# Computed substitutions in a nanobody against a DUF7878 domain-containing protein

## The target surface and the starting design

The surface covered by this binder has two characters. One part is greasy, built from helix and strand residues with aliphatic and aromatic side chains; the other is a polar loop, rich in hydroxyl groups and acidic residues. The target is the DUF7878 domain-containing protein from Pseudovibrio, and the binder is a nanobody of 113 residues. Structures and outcomes alike were computed, not measured: each effect was inferred by comparing how a structure prediction model rated the interfaces. Whether any of these designs binds in reality is unknown.

Target sequence: MTTLRFEFERETSNDRNADLSALITAEGHLTIFFENKIVFNEANVLLGEFAIYAEAWLRKADKDGLLPFRYSSMDYEEEVILQTIPKDGMLALRSPWFNAEHNRDVQILPEEFFVALKKFVNAYLAEVPELKRLCPVLSSDL

Starting binder sequence: QVQLQESGGGLVQAGGSLRLSCAASGNTHAIDSVGWYRQAPGKEREFVAAILRDDILLYADSVKGRFTISRDNAKNTVYLQMNSLKPEDTAVYYCASRLWRYWGQGTQVTVSS

Structure prediction before any mutation:
């Protein structure tokens, strides 16, 4: 059914709901599955930041056609942690943190990437609805 | 080690404008992600705006449409252009960088009616 799937687990936080800056830097574990095999499995990912990048891309991709996705975390020296590159009608998903067995990229259909990323954002916002206040794009009716 | 210094605060009448600057030193990556925050007397510090890597811009609802955040990499500086100022914008404004671990000392903005 799903070629690509994002799963996450948030870290426990003592932060109160009044500190909106903590929403951007909220950490957790991110796992990406391709064809039911793990290709990305990282703790200490800034999940709030990633969700903001994901939502920003989803809005542009829905209105302006497909664009390459690019996630550059403030927490790492690497310029890009996760990206897509259009290639022969497909998207090549790349990360410097992919397992060597997957040869640096994963090939997916553009609509499969869009759906998988949208499912991630919806699931994250269900757990952290306050994030909508921080980013007007996230608060829009879709 | 990153050092941040805010400037550009002052006294202005309602409806006026100010431009705040957050100048960074000590690291060329210090302004890759910068947030602006403000704190009025007796209140909790609140988020105002942020610029992330890849120029993703974030604004609090209370300032959206009135404030604009921008970055000048050549000067290692982030700006907050504040237009249509209201008395409710009166606060000390702080910039913060790199997972909000580095903070400036703040600049006072006072908006009179």
């Amino acid at each position: 059914m799903t070629t690509l799937r994002f799963e996450f687990e948030r870290e426990t936080s003592n932060d109160r709901n009044a500190d909106l800056s903590a929403l951007i830097t909220a950490e957790g574990h991110l796992t990406i599955f391709f064809e039911n095999k793990i290709v990305f499995n990282e703790a200490n990912v800034l999940l709030g930041e990633f969700a903001i990048y994901a939502e920003a891309w989803l809005r542009k991709a829905d209105k302006d056609g497909l664009l390459p996705f690019r996630y550059s975390s403030m927490d790492y020296e690497e310029e890009v942690i996760l990206q897509t590159i259009p290639k022969d009608g497909m998207l090549a998903l790349r990360s410097p943190w992919f397992n060597a067995e997957h040869n640096r990229d994963v090939q997916i259909l553009p609509e499969e990437f869009f759906v998988a990323l949208k499912k991630f954002v919806n699931a994250y916002l269900a757990e952290v609805p306050e994030l909508k206040r921080l980013c007007p794009v996230l608060s829009s009716d879709l | 080690q990153v050092q941040l210094q805010e400037s550009g605060g002052g006294l202005v009448q309602a409806g006026g404008s100010l431009r705040l600057s957050c100048a960074a030193s000590g690291n060329t990556h210090a302004i890759d992600s910068v947030g602006w925050y403000r704190q009025a007397p007796g209140k909790e510090r609140e988020f105002v705006a942020a610029i992330l890597r890849d120029d993703i811009l974030l604004y609090a609802d209370s300032v959206k449409g009135r404030f604009t955040i921008s970055r000048d990499n050549a000067k290692n500086t982030v700006y907050l252009q504040m237009n249509s100022l209201k008395p409710e914008d009166t606060a000390v404004y702080y910039c913060a960088s790199r997972l909000w671990r580095y903070w400036g000392q703040g600049t006072q903005v006072t908006v009179s009616s």

Binder residues are numbered sequentially along the chain, not by an antibody scheme. In the starting model, CDR2 of the binder spanned both parts of the surface. Its I56 and L58 lay against target helix residues I24, I52, Y53 and A56, while its R53 and D54 reached the loop at S72, S73 and Y76. From CDR3, binder L99 met T25, M74 and D75, and W100 met S21 and T25. Binder S33, in CDR1, rested on M74. Each mutant below was compared with the current lead, which at the outset was this starting design.

## R53Y/L58F

Against the current lead, R53Y/L58F was predicted to leave a far poorer binder, and the lead was retained. Binder R53 had hydrogen-bonded through its side chain to the backbone of target S73 and Y76, and L58 had sat against I24 and I52. The mutant gave no reliable pose, so its replacement contacts cannot be read. Tyrosine lacks arginine's charge and has fewer hydrogen-bonding groups, which may have cost the loop contacts, but the two substitutions were not separated.

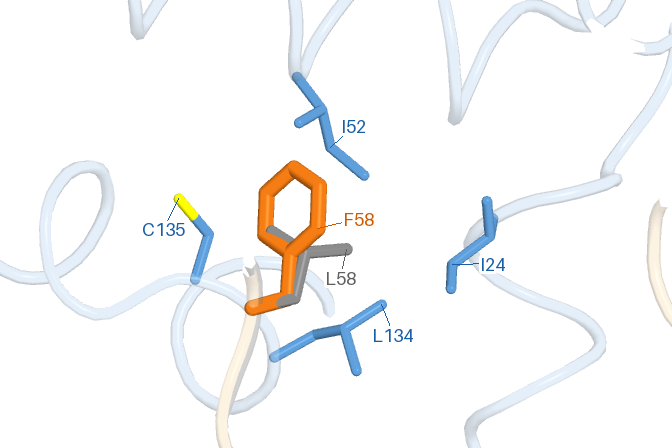
Close-up of L58F laid onto the earlier pose, with the old side chain in gray, the new one in orange and target residues I24, I52, L134 and C135 in blue. These views use one predicted model apiece and draw its polar contacts as dashes; the description keeps to bonds found in a majority of the models.

## R53T/D54N

Following R53T/D54N, the binder was predicted to bind the target less tightly, and the lead stood. Both positions face the polar loop: R53 as described above, and D54 through a hydrogen bond to target S72 and contact with Y53. The model was not sure enough of the mutant's placement to show what replaced them. Both substitutions removed a charge, and threonine is also much shorter than arginine; either change could plausibly have weakened the hold on the loop.

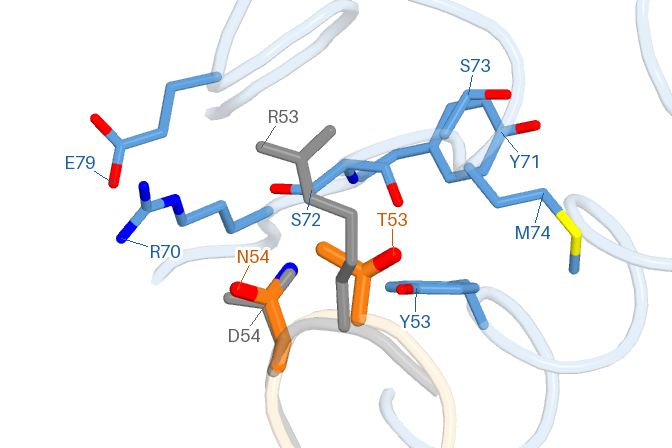
Close-up of R53T and D54N laid onto the earlier pose, with target residues Y53, R70, Y71, S72, S73, M74 and E79.

## S33Q/L58F

When S33Q/L58F was introduced into the current lead, predicted binding was weakened, and neither substitution was kept. In the lead, the small S33 of CDR1 touched target M74, and L58 lay on I24 and I52. No dependable arrangement emerged for the mutant. Both new side chains are larger than the old, so crowding is a reasonable inference, though not one the contacts can confirm.

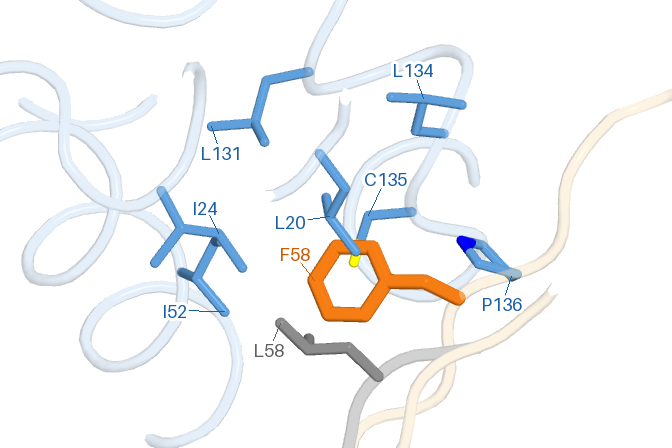
Close-up of L58F beside target residues L20, I24, I52, L131, L134, C135 and P136.

## S33R/Y59S

S33R/Y59S on this binder: predicted to bind the target much more loosely, so the lead was unchanged. The first substitution put a long, charged side chain where serine had met M74. The second shortened a CDR2 tyrosine that made only light contact with target R133, L134 and P136. The mutant's pose was too uncertain to interpret. The bulk and charge of arginine beside a methionine are the likelier burden, but this remains a guess while the two changes are combined.

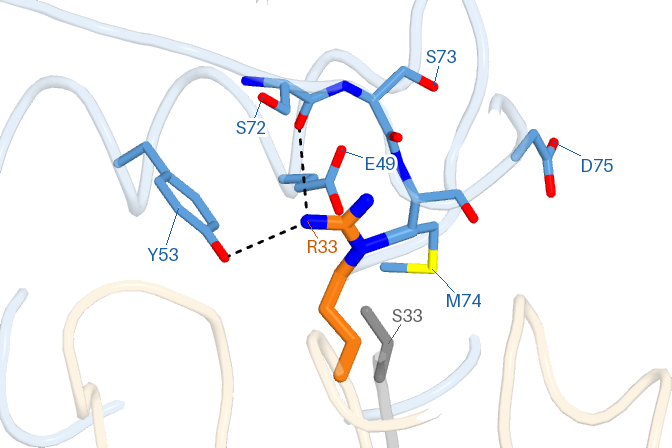
Close-up of S33R beside target residues E49, Y53, S72, S73, M74 and D75.

## L52R/L99F

Against the current lead, L52R/L99F was predicted to give a far poorer binder and was not adopted. Binder L52, in CDR2, grazed target I52, Y53 and M74; L99, in CDR3, had fuller contact with T25, M74 and D75. The model offered no trustworthy pose for the pair. Arginine brings a positive charge to a largely nonpolar neighborhood, which probably suits it badly, while the share owed to phenylalanine cannot be judged.

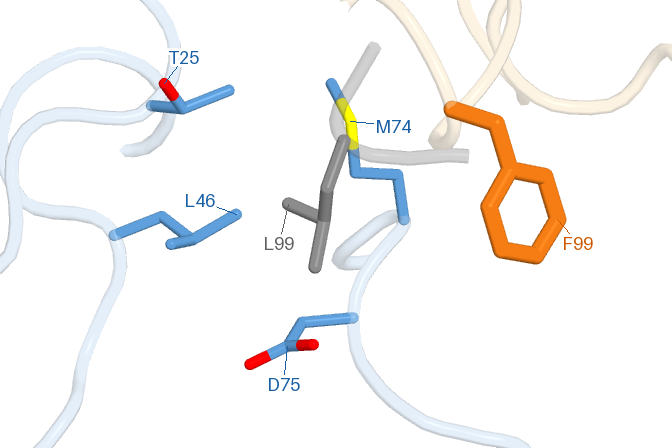
Close-up of L99F laid onto the earlier pose, with target residues T25, L46, M74 and D75.

## D54G/L58F

Following D54G/L58F, the binder was predicted to bind the target far less tightly, and the lead was kept. Glycine has no side chain with which to replace D54's hydrogen bond to target S72 or its contact with Y53. At the other position, phenylalanine again took the place of the leucine lying against I24 and I52. With the complex poorly resolved by the model, the loss of the acidic group is a plausible cause but not an isolated one.

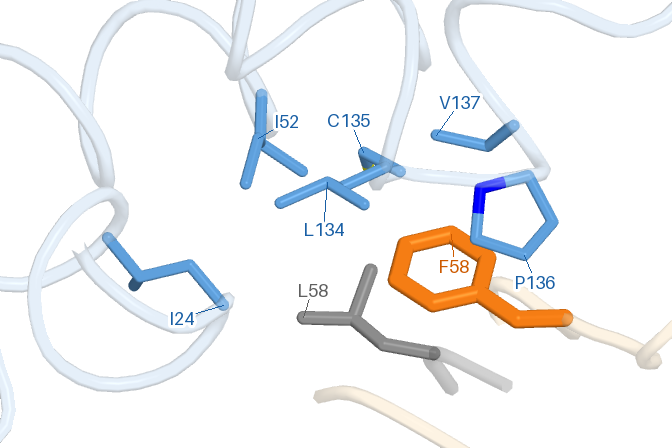
Close-up of L58F beside target residues I24, I52, L134, C135, P136 and V137.

## S33A/D54E

When S33A/D54E was introduced into the current lead, predicted binding was greatly improved, and both substitutions were carried forward. Alanine at 33 kept the contact with target M74. Glutamate at 54 kept the hydrogen bond to S72 and the contact with Y53, and added a salt bridge to R70. Elsewhere, binder L57 gained contact with S139. Glutamate carries the same charge as aspartate on a longer side chain, which probably helped it to engage R70. The contacts therefore point towards D54E, although S33A was never tested apart from it.

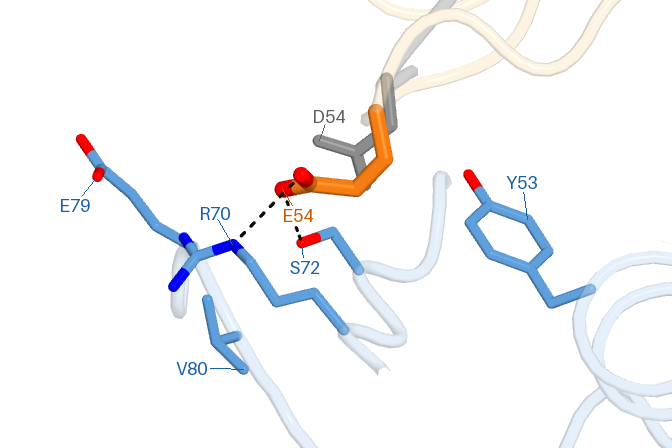
Close-up of D54E beside target residues Y53, R70, S72, E79 and V80.

## L58V/Y59A

L58V/Y59A on this binder: predicted to bind the target more tightly, and the double mutant became the current lead. L58 had contacted I24, I52 and P136; V58 instead met I52 and L134. Alanine at 59 gave up the tyrosine's contact with V137 but preserved the backbone-to-backbone hydrogen bond with C135. Binder D61 also gained a backbone hydrogen bond with R133. Smaller side chains may have allowed a closer fit along this strand, but which of the two mattered more is unresolved.

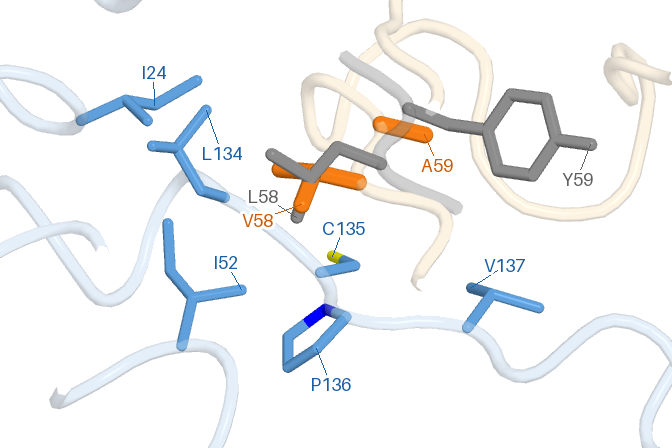
Close-up of L58V and Y59A beside target residues I24, I52, L134, C135, P136 and V137.

## L52F/L99M

Against the current lead, L52F/L99M was predicted to produce a far poorer binder, and it was set aside. Locally the contacts grew: F52 met I24 as well as Y53, and M99 added T25 and L46 to M74 and D75. Elsewhere they shrank, as binder F47 left S21, L57 left V137 and A59 lost its backbone hydrogen bond with C135. The larger ring at 52 may have disturbed the surrounding fit, though L99M could have contributed.

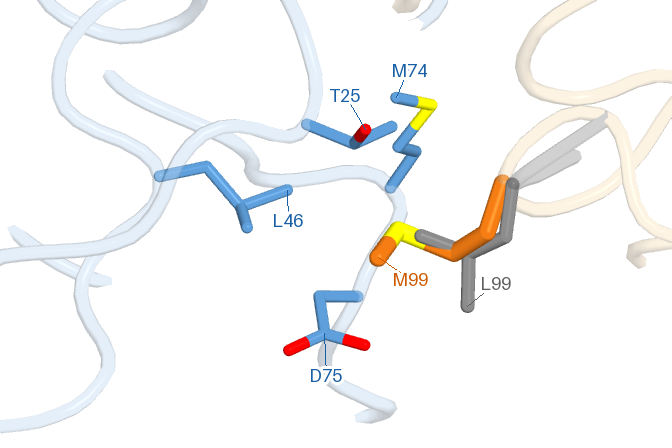
Close-up of L99M beside target residues T25, L46, M74 and D75.

## A33S/I56L

Following A33S/I56L, the binder was predicted to bind the target more tightly, and both substitutions entered the current lead. Position 33 thus returned to its starting serine, still touching M74. L56 kept I56's contact with Y53 and added I52 and L138, a good match of greasy side chains. Other contacts disappeared: E54 with Y53, and side-chain hydrogen bonds from R98 and W100 to the backbones of M74 and S21. The added nonpolar contact may have outweighed these losses, but the contacts alone do not settle it.

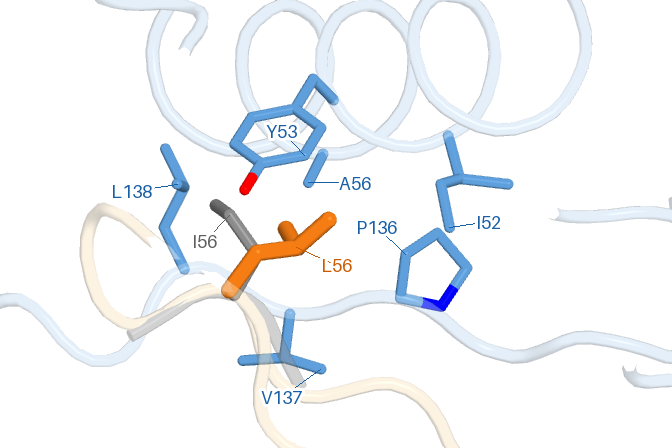
Close-up of I56L beside target residues I52, Y53, A56, P136, V137 and L138.

## E54F/V58F

When E54F/V58F was introduced into the current lead, predicted binding was greatly weakened, and the lead was retained. E54 had formed the salt bridge with R70, despite lying close to the like-charged E79. F54 could not form it and instead contacted Y53, A56, W57 and K60 in a shifted pose. F58 reached L20 and C135 but lost P136, and binder Y37 lost its hydrogen bond to S21. The missing charge pair offers a likely explanation, with V58F a possible accomplice.

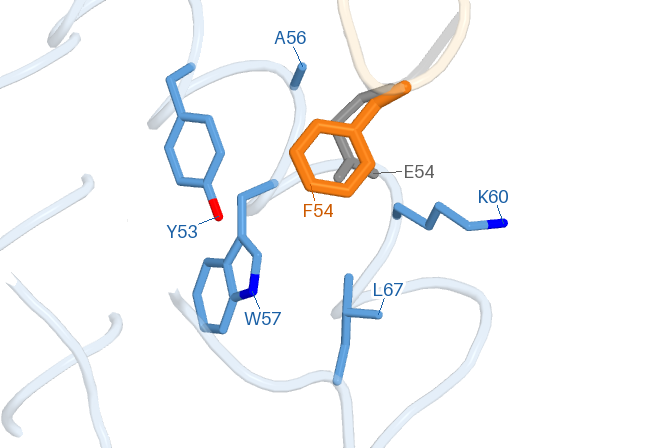
Close-up of E54F, with the old binder laid onto the new pose and target residues Y53, A56, W57, K60 and L67 drawn.

## D55N/V58K

D55N/V58K on this binder: predicted to bind the target much more loosely, with no change to the lead. D55, in CDR2, was joined to target S139 by backbone hydrogen bonds, and V58 lay among I52, L134 and P136. No pose could be relied upon for the mutant. Lysine's charge is poorly matched to those nonpolar neighbors and may account for much of the loss; the effect of D55N alone is unknown.

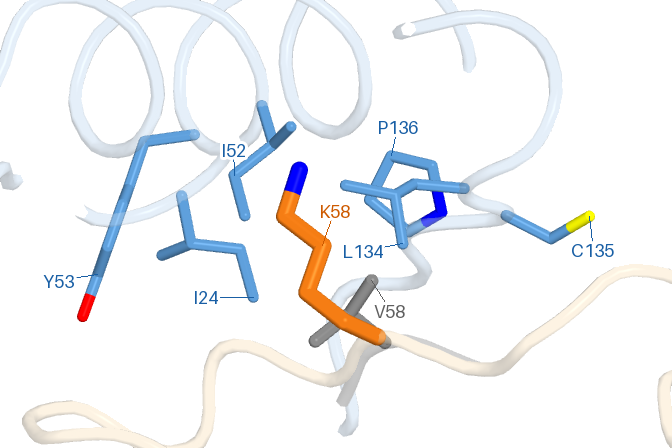
Close-up of V58K laid onto the earlier pose, with target residues I24, I52, Y53, L134, C135 and P136.

## L52F/L57T

Against the current lead, L52F/L57T was predicted to leave a poorer binder, and neither substitution was retained. F52 held L52's contacts with Y53 and M74 and added I24 and I52. T57 kept the backbone pairing with V137 but lost contact with S139. Binder R98 gained a salt bridge with E77, while W100 lost T25. Threonine is smaller and more polar than leucine, which may explain the lost contact, but the mixed changes do not fully explain the outcome.

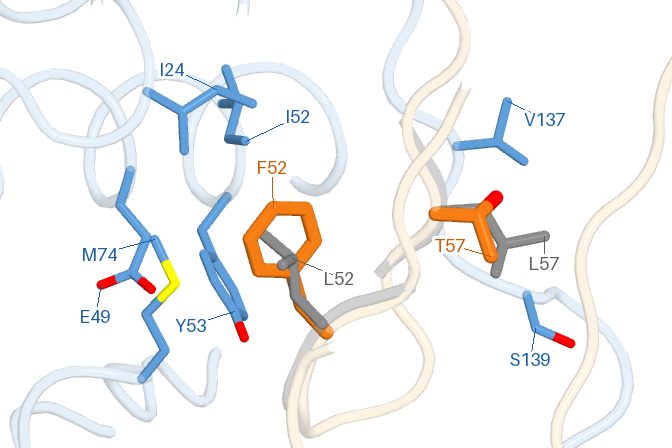
Close-up of L52F and L57T beside target residues I24, E49, I52, Y53, M74, V137 and S139.

## V58F/A59Y

Following V58F/A59Y, the binder was predicted to bind the target far less tightly, and the lead stood. This mutant restored the starting tyrosine at 59 and placed phenylalanine beside it. In the lead, V58 met I52, L134 and P136, while A59 paired through its backbone with C135. The model could not place the mutant with confidence. Two bulky aromatic side chains in place of two small ones suggest crowding, without showing which was worse.

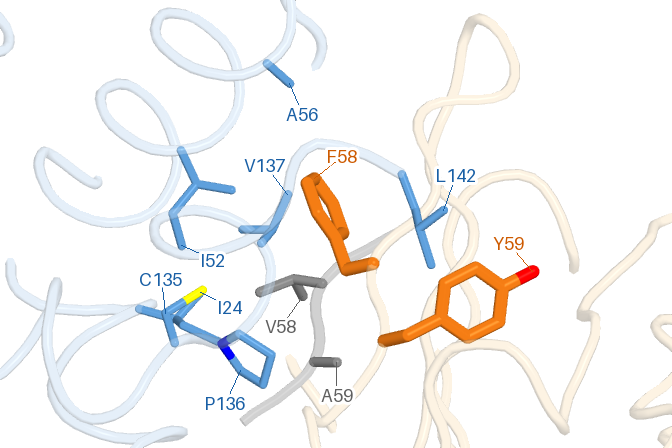
Close-up of V58F and A59Y beside target residues I24, I52, A56, C135, P136, V137 and L142.

## R53K/L56Y

When R53K/L56Y was introduced into the current lead, predicted binding was greatly weakened, and the lead was kept. K53 retained most of arginine's contacts, including side-chain hydrogen bonds to the backbones of S73 and Y76, but lost the one to E78. Y56 exchanged I52 for A56 while keeping Y53 and L138, and V58 lost P136. Lysine has fewer hydrogen-bonding groups than arginine, consistent with the missing bond, yet so large a drop is not fully explained by these contacts.

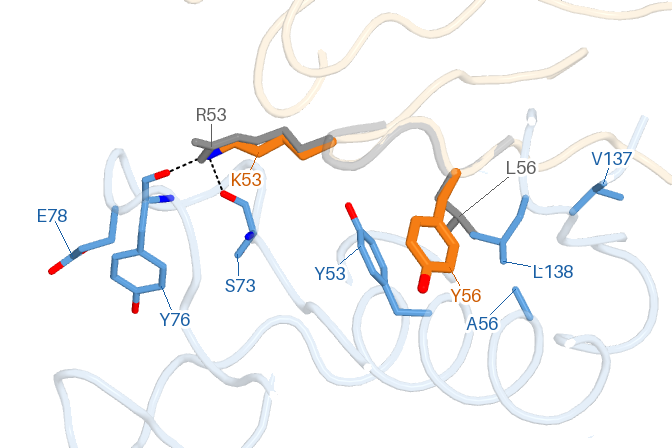
Close-up of R53K and L56Y beside target residues Y53, A56, S73, Y76, E78, V137 and L138.

## The final design

The best design overall was the mutant reached at A33S/I56L. It differs from the starting design by D54E/I56L/L58V/Y59A, with serine again at 33. It was predicted to be a far better binder than the start, with a confidently modelled interface.

Final binder sequence: QVQLQESGGGLVQAGGSLRLSCAASGNTHAIDSVGWYRQAPGKEREFVAAILREDLLVAADSVKGRFTISRDNAKNTVYLQMNSLKPEDTAVYYCASRLWRYWGQGTQVTVSS

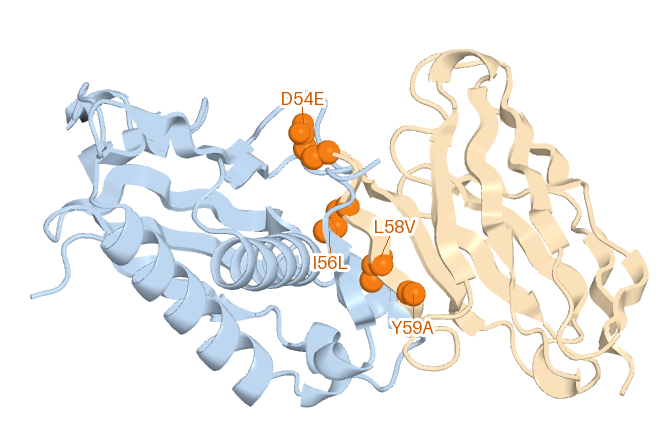
The whole final complex, with the target in pale blue, the binder in pale orange and the side chains that differ from the start as orange spheres.

## What this target wants from a binder

The predictions favor a CDR2 that serves both parts of the surface. Towards the loop, they favor arginine at binder position 53, where tyrosine, threonine and lysine all appeared in weaker mutants, and an acidic side chain at 54. Glutamate looks preferable to aspartate there because it can also pair with target R70; asparagine, glycine and phenylalanine all accompanied losses.

Towards the greasy part, they favor leucine at 56, against I52, Y53 and L138, and a small aliphatic residue at 58, against I52, L134 and P136. Phenylalanine at 58 appeared in five weaker mutants, each with a different partner, so the case against it is strong but indirect; lysine there also accompanied a large loss. Alanine at 59 seems sufficient, since its backbone does the pairing with C135.

Position 33, beside M74, is best kept small: serine and alanine both featured in improved designs, whereas glutamine and arginine did not. Leucine remains the safest choice at 52, 57 and 99, as does aspartate at 55, though the alternatives were tested only in combination. Overall, the predictions advise against placing charge among the nonpolar residues, adding aromatic bulk in the middle of CDR2, or giving up the charged contacts with the loop and R70.